Mutating a nanobody against a MoaD/ThiS family protein

Target, a MoaD/ThiS family protein from Desulfarculaceae: MRVELSQAFEKAAGVPCLDISLPGPVSLRELLELLARERAFFAKYLSYQDDALLGAHLSVFCAGRLLKLDDAVDDGDTVKLFLPVTGG

Starting nanobody: QVQLQESGGGLVQPGGSLRLSCAASGSISSIYYMGWYRQPPGKQREWVATIFGRFPNRYADSVKGRFAISRDNAKNTVYLQMNDLKPEDTAVYYCNAGEFSSRSWGQGTQVTVSS

The site on the target spans a strand (D19, I20), the following loop (S21 to S27), a helix (R29, E30, E33, L34, R37, E38) and loop residue D75. All structures and binding effects here are computed, not measured. Numbering is sequential along each chain, rather than by an antibody scheme.

Every mutation is in the binder, and each mutant is compared with the parent sequence, the best design so far. The starting nanobody has no reliably modelled pose.

Would R54->Y in CDR2, with F100->L and S102->G in CDR3, outcompete the parent sequence for the target?

Result: No, it is predicted to lose. Neither design docks convincingly, so contacts cannot say why.

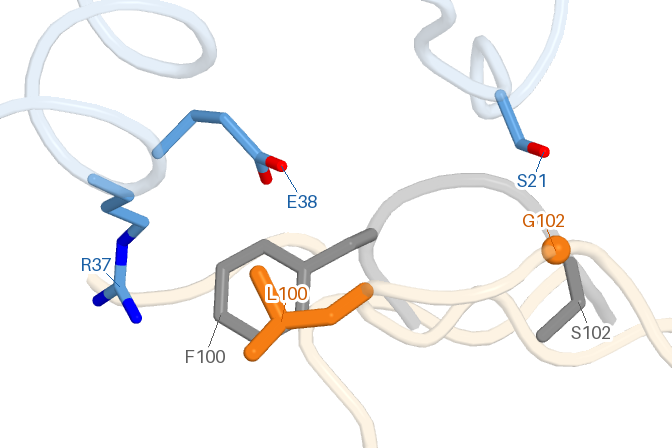
F100->L and S102->G near target S21, R37 and E38, with old side chains gray, new ones orange and target residues blue. The close-ups each come from a single predicted structure, whose polar contacts are dashed; some don't hold up in repeat predictions, and the text doesn't count them.

Is binding diminished by R103->S in CDR3?

Result: No, predicted binding is about the same, and the pose remains uncertain. The parent sequence stays.

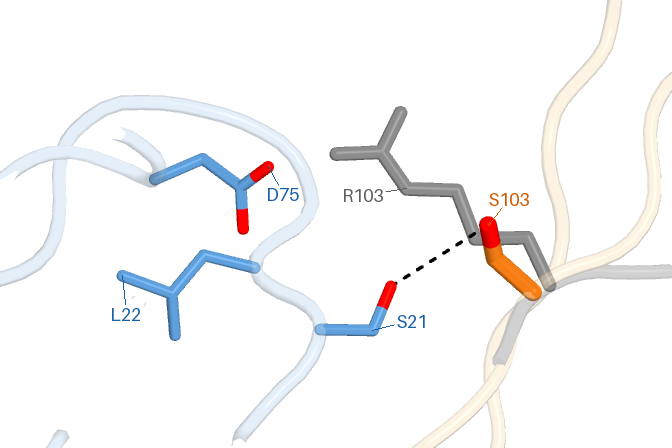
R103->S near target S21, L22 and D75.

Do R58->N in CDR2 and F100->K and S101->K in CDR3 leave the target bound more firmly?

Result: No, less firmly in the prediction, with no trustworthy pose to explain it.

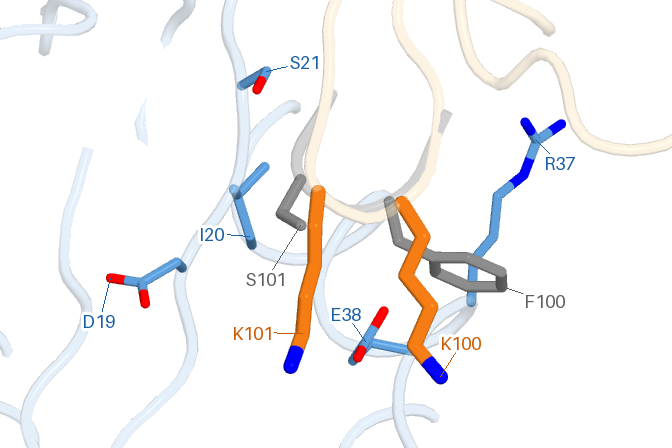
F100->K and S101->K near target D19, I20, S21, R37 and E38.

Should Y33->W in CDR1 leave binding intact, or change it?

Result: It changes predicted binding for the better and is kept. A definite pose emerges, with W33 lying against target S21, L22 and P23 and hydrogen-bonding to the S21 backbone. The larger ring probably anchors the binder on this loop.

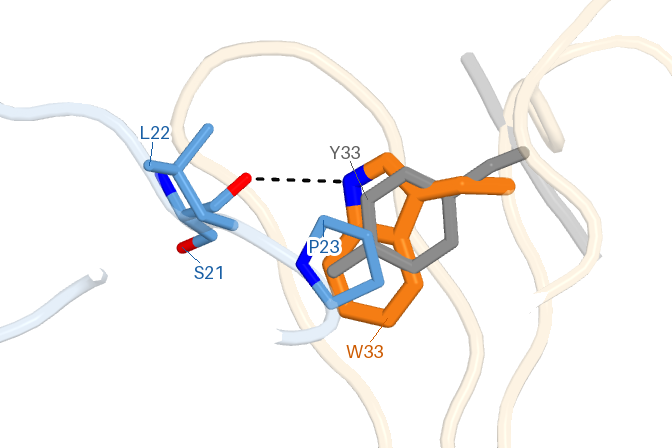
Y33->W near target S21, L22 and P23.

Binder R58 forms a salt bridge with target E30 and a hydrogen bond to the target P25 backbone. How does binding shift, if at all, with R58->K?

Result: Predicted binding hardly shifts, and R58 stays. Lysine keeps only the salt bridge, suggesting that the hydrogen bond is dispensable.

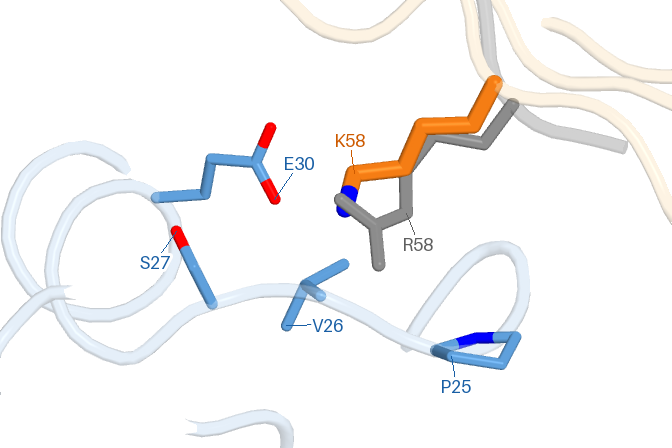
R58->K near target P25 and E30.

Binder F100 touches target L18, I20, L34, L35 and E38, and shares a backbone hydrogen bond with target S21. Would F100->I outcompete the parent sequence?

Result: No, it is expected to lose, and the pose becomes uncertain. A side chain branching so near the backbone may fit poorly here.

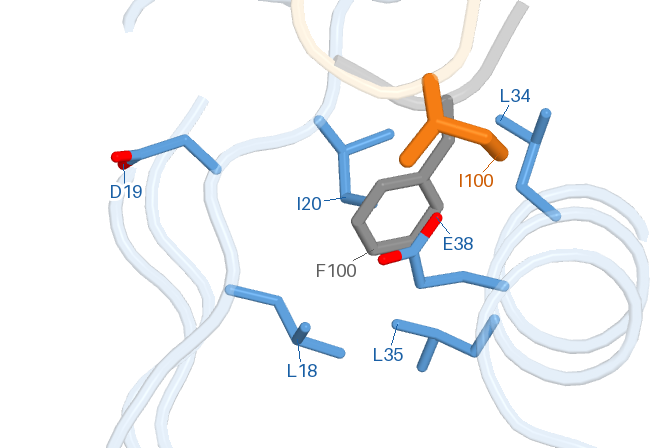
F100->I near target L18, I20, L34, L35 and E38.

Binder T50 in CDR2 touches target P23 and hydrogen-bonds to its backbone. Is binding diminished by T50->F?

Result: No, predicted binding is greatly enhanced, and F50 is kept. Its ring covers target P23, G24, P25 and V26. This broader packing probably outweighs the hydrogen bonds to target P23 lost from binder T50 and W47.

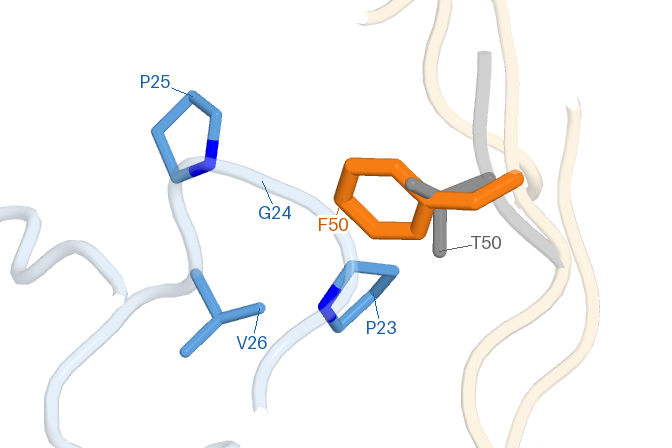
T50->F near target P23 to V26.

Binder F52 in CDR2 touches target L22, P23, V26, E30 and L34, while R58 pairs with target E30 and F100 sits between the target's strand and helix. Do F52->L, R58->K and F100->G leave the target bound more firmly?

Result: Yes, more firmly in the model, and all three carry forward. L52 touches target P23 and L34, and K58 keeps the salt bridge. G100 retains the backbone bond with target S21 and adds one to target E38. Shedding bulk may let the binder settle closer, but no single mutation can be credited.

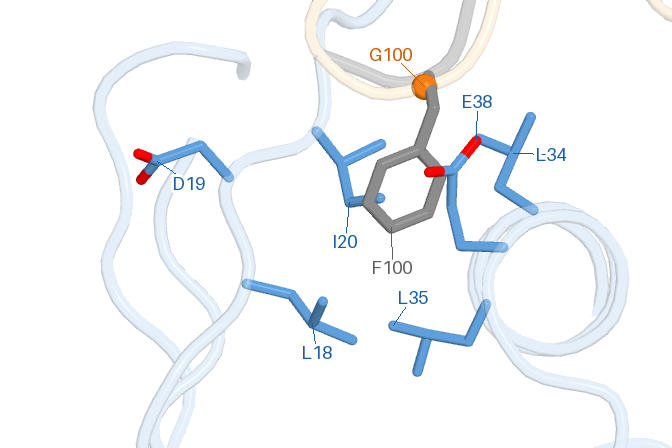
F100->G near target I20, L34 and E38.

Binder I31 and M34 in CDR1 make no lasting target contact, while E99 in CDR3 pairs with target R37 but lies near like-charged target E38. Should I31->F, M34->L and E99->R leave binding intact, or change it?

Result: They improve predicted binding, and all are kept. The F31 backbone hydrogen-bonds to target R37, binder L34 makes no steady contact, and R99 grazes target S21. Binder Y32 gains hydrogen bonds to target R37 and E38. Relief of charge repulsion may contribute, though it is not tested alone.

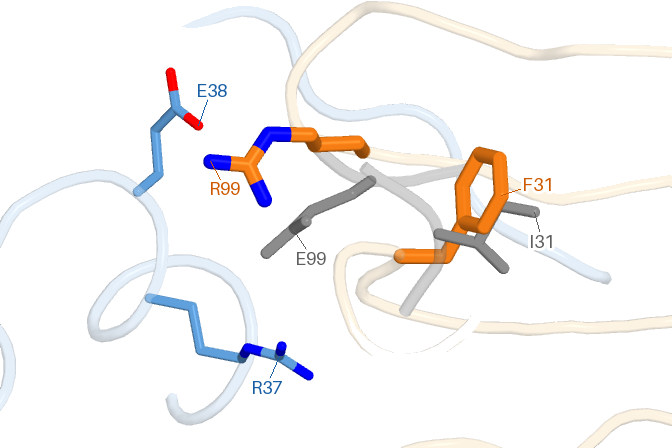
E99->R and I31->F near target R37 and E38.

Binder W33 and F50 together cover target S21 to V26, while R54 has no steady partner. How does binding shift, if at all, with W33->F, F50->T and R54->D?

Result: Predicted binding shifts sharply downward. F33 keeps the packing but loses the hydrogen bond to target S21, and T50 reaches only target P23. Undoing the earlier gain at position 50 probably explains part of the drop.

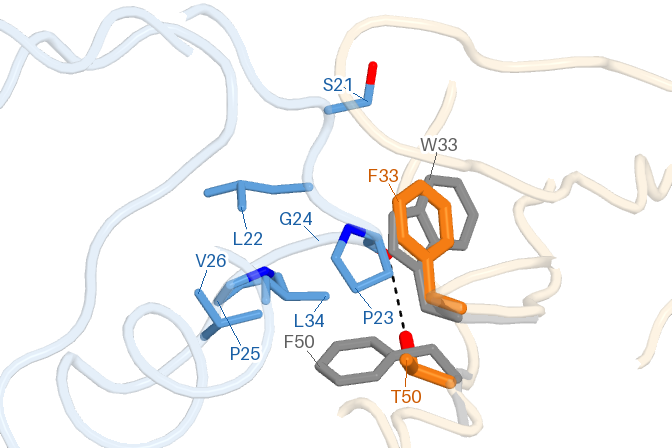
W33->F and F50->T near target S21 to V26.

Binder W33 and G100 hydrogen-bond to target S21, and S101 rests against target D19. Would a mutant with W33->F, G100->F and S101->T outcompete the parent sequence?

Result: No, it is predicted to lose heavily. F33 touches only target P23, T101 just brushes target D19, and F100 meets target I20, L34 and E38. Binder F31 and Y32 lose their hydrogen bonds to target R37, perhaps because the added ring displaces CDR1.

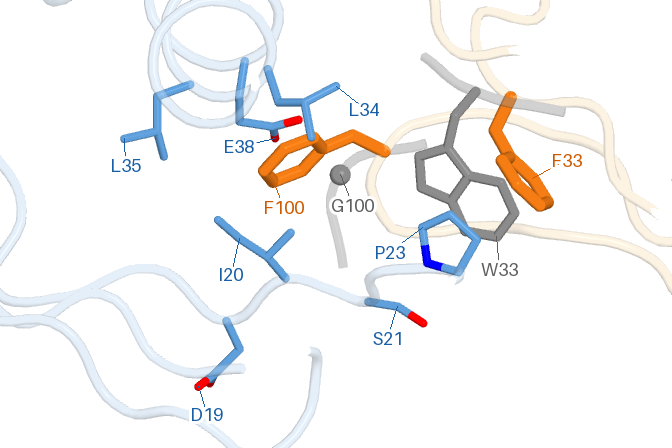
G100->F and W33->F near target I20, P23, L34 and E38.

Binder G100 holds target S21 through its backbone. Is binding diminished by G100->D?

Result: Yes, computed binding is diminished. D100 keeps those bonds but puts a negative charge beside target E38, which probably repels it. Binder Y32 also loses its hydrogen bond to target R37.

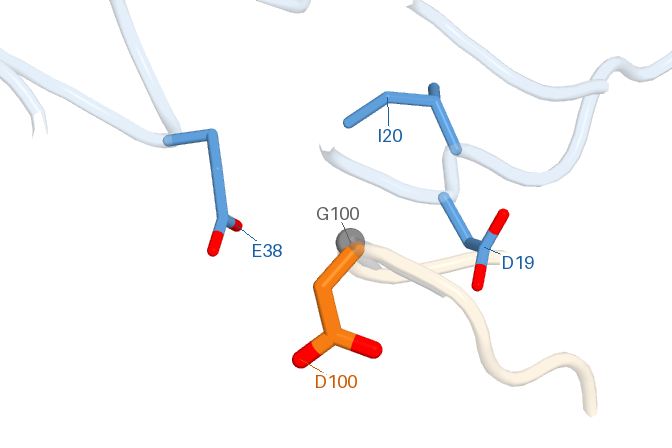
G100->D near target D19, I20 and E38.

Binder W33 lies along target S21, L22 and P23. Does W33->N leave the target bound more firmly?

Result: No, less firmly in the model. N33 touches only target P23, and binder F31 and Y32 lose hydrogen bonds to the helix. Asparagine seems too small to replace the ring.

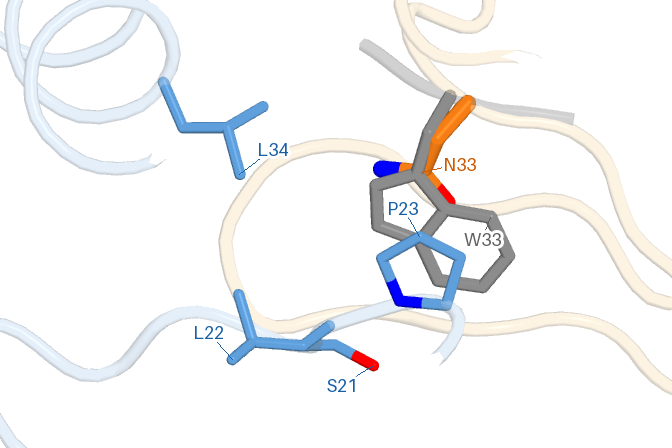
W33->N near target S21, L22 and P23.

Binder L52 touches target E30 and L34, while W33 and G100 hold target S21. Should W33->F, L52->F and G100->I leave binding intact, or change it?

Result: They change predicted binding much for the worse. F33 adds contact with target L34, F52 with target L22, P23 and V26, and I100 with target I20 and E38. The extra packing apparently cannot offset the loss of CDR1 hydrogen bonds to target S21 and R37.

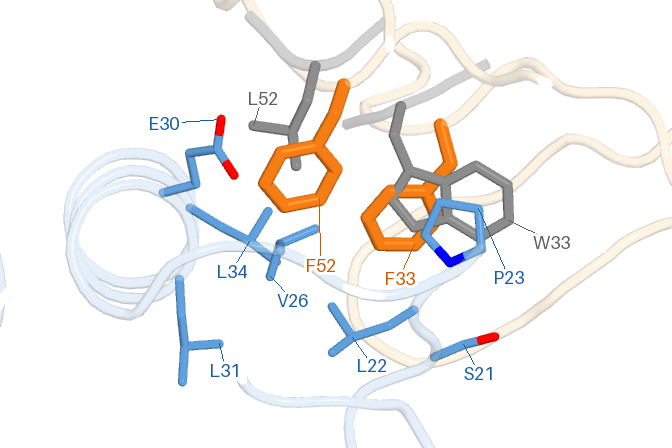
L52->F and W33->F near target S21, L22, P23, V26 and L34.

Binder F31 contacts target R37 through its backbone. How does binding shift, if at all, with F31->R?

Result: Modelled binding shifts downward. The backbone bond survives and binder R54 gains a salt bridge with target E33, but Y32 loses contact with target L34 and R37. A positive charge near target R37 may unsettle CDR1.

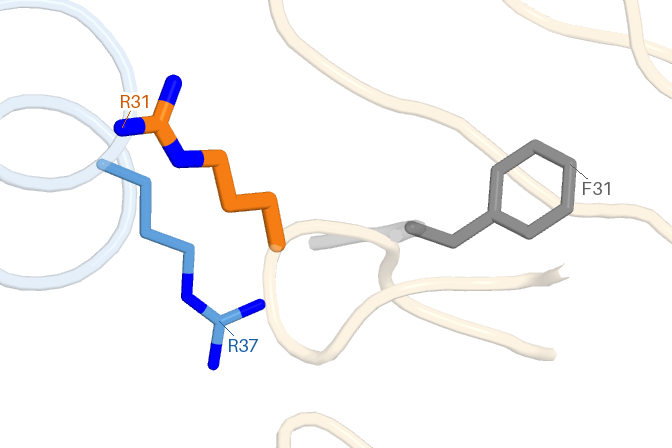
F31->R near target R37, with the old binder laid onto the new pose.

Binder G100 bonds to target S21 and has no side chain. Would G100->I outcompete the parent sequence?

Result: No, it is expected to lose by a wide margin. I100 keeps a backbone bond with target S21 and touches target I20, L34 and E38, but F31 and Y32 lose their hydrogen bonds to target R37. Bulk here likely props CDR1 away from the helix.

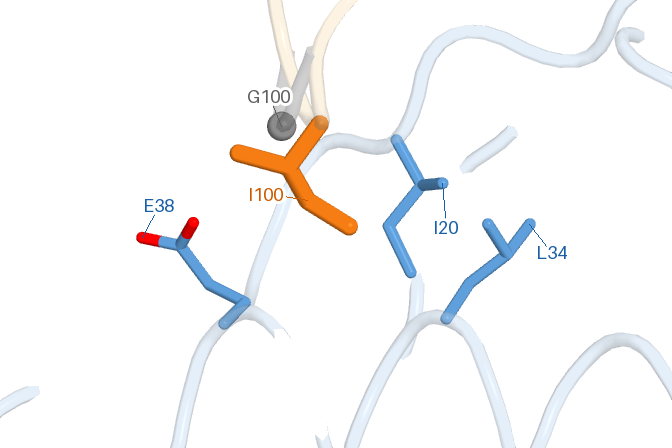
G100->I near target I20, L34 and E38.

Binder W33 and G100 engage target S21, and K58 pairs with target E30. Is binding diminished by W33->Y, K58->R and G100->Y?

Result: Yes, predicted binding is greatly diminished. Both tyrosines hydrogen-bond to target S21, Y100 touches target E38, and R58 keeps the salt bridge. These contacts do not explain the drop.

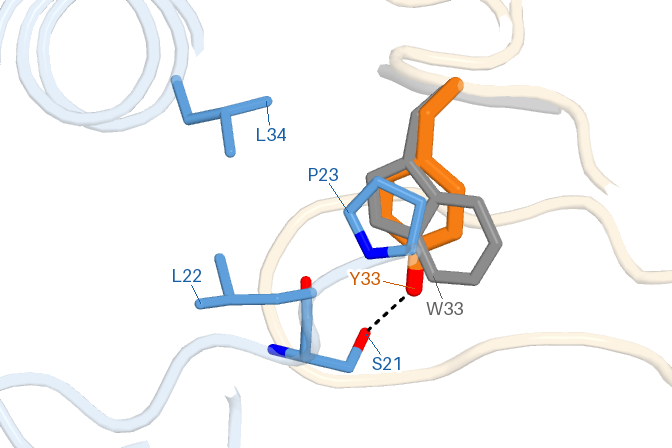
W33->Y near target S21, L22 and P23.

The best design carries I31->F, Y33->W, M34->L, T50->F, F52->L, R58->K, E99->R and F100->G. Its interface is confidently modelled, and it is predicted to bind far better than the starting nanobody.

Final sequence: QVQLQESGGGLVQPGGSLRLSCAASGSISSFYWLGWYRQPPGKQREWVAFILGRFPNKYADSVKGRFAISRDNAKNTVYLQMNDLKPEDTAVYYCNAGRGSSRSWGQGTQVTVSS

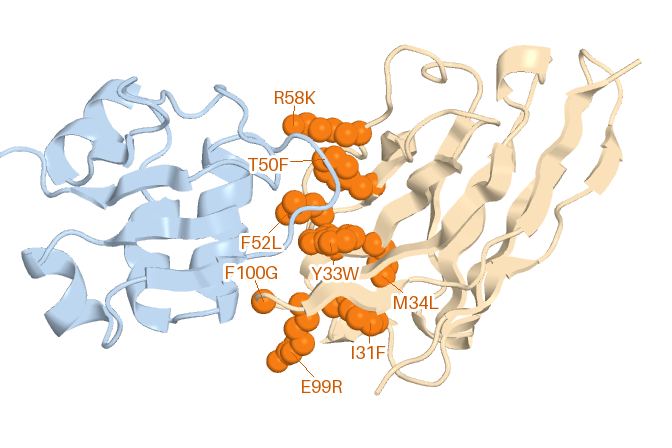
The final complex, with the target pale blue, the binder pale orange and side chains that differ from the start as orange spheres.

Against this target, the predictions favor large aromatic side chains over its S21 to V26 loop. Binder W33 and F50 are each supported by a single mutation, and framework Y37 and W47 add packing. Glycine is favored at binder position 100, where it bonds to target S21 and seems to leave room for binder F31 and Y32 to reach the helix. Binder L52 and F55 also rest on that helix, R103 pairs with target D75, and either lysine or arginine at position 58 serves target E30.

The predictions disfavor smaller side chains at binder positions 33 and 50, arginine at 31, and bulk or negative charge at 100. Added packing is not favored when it costs CDR1 its hydrogen bonds to target R37.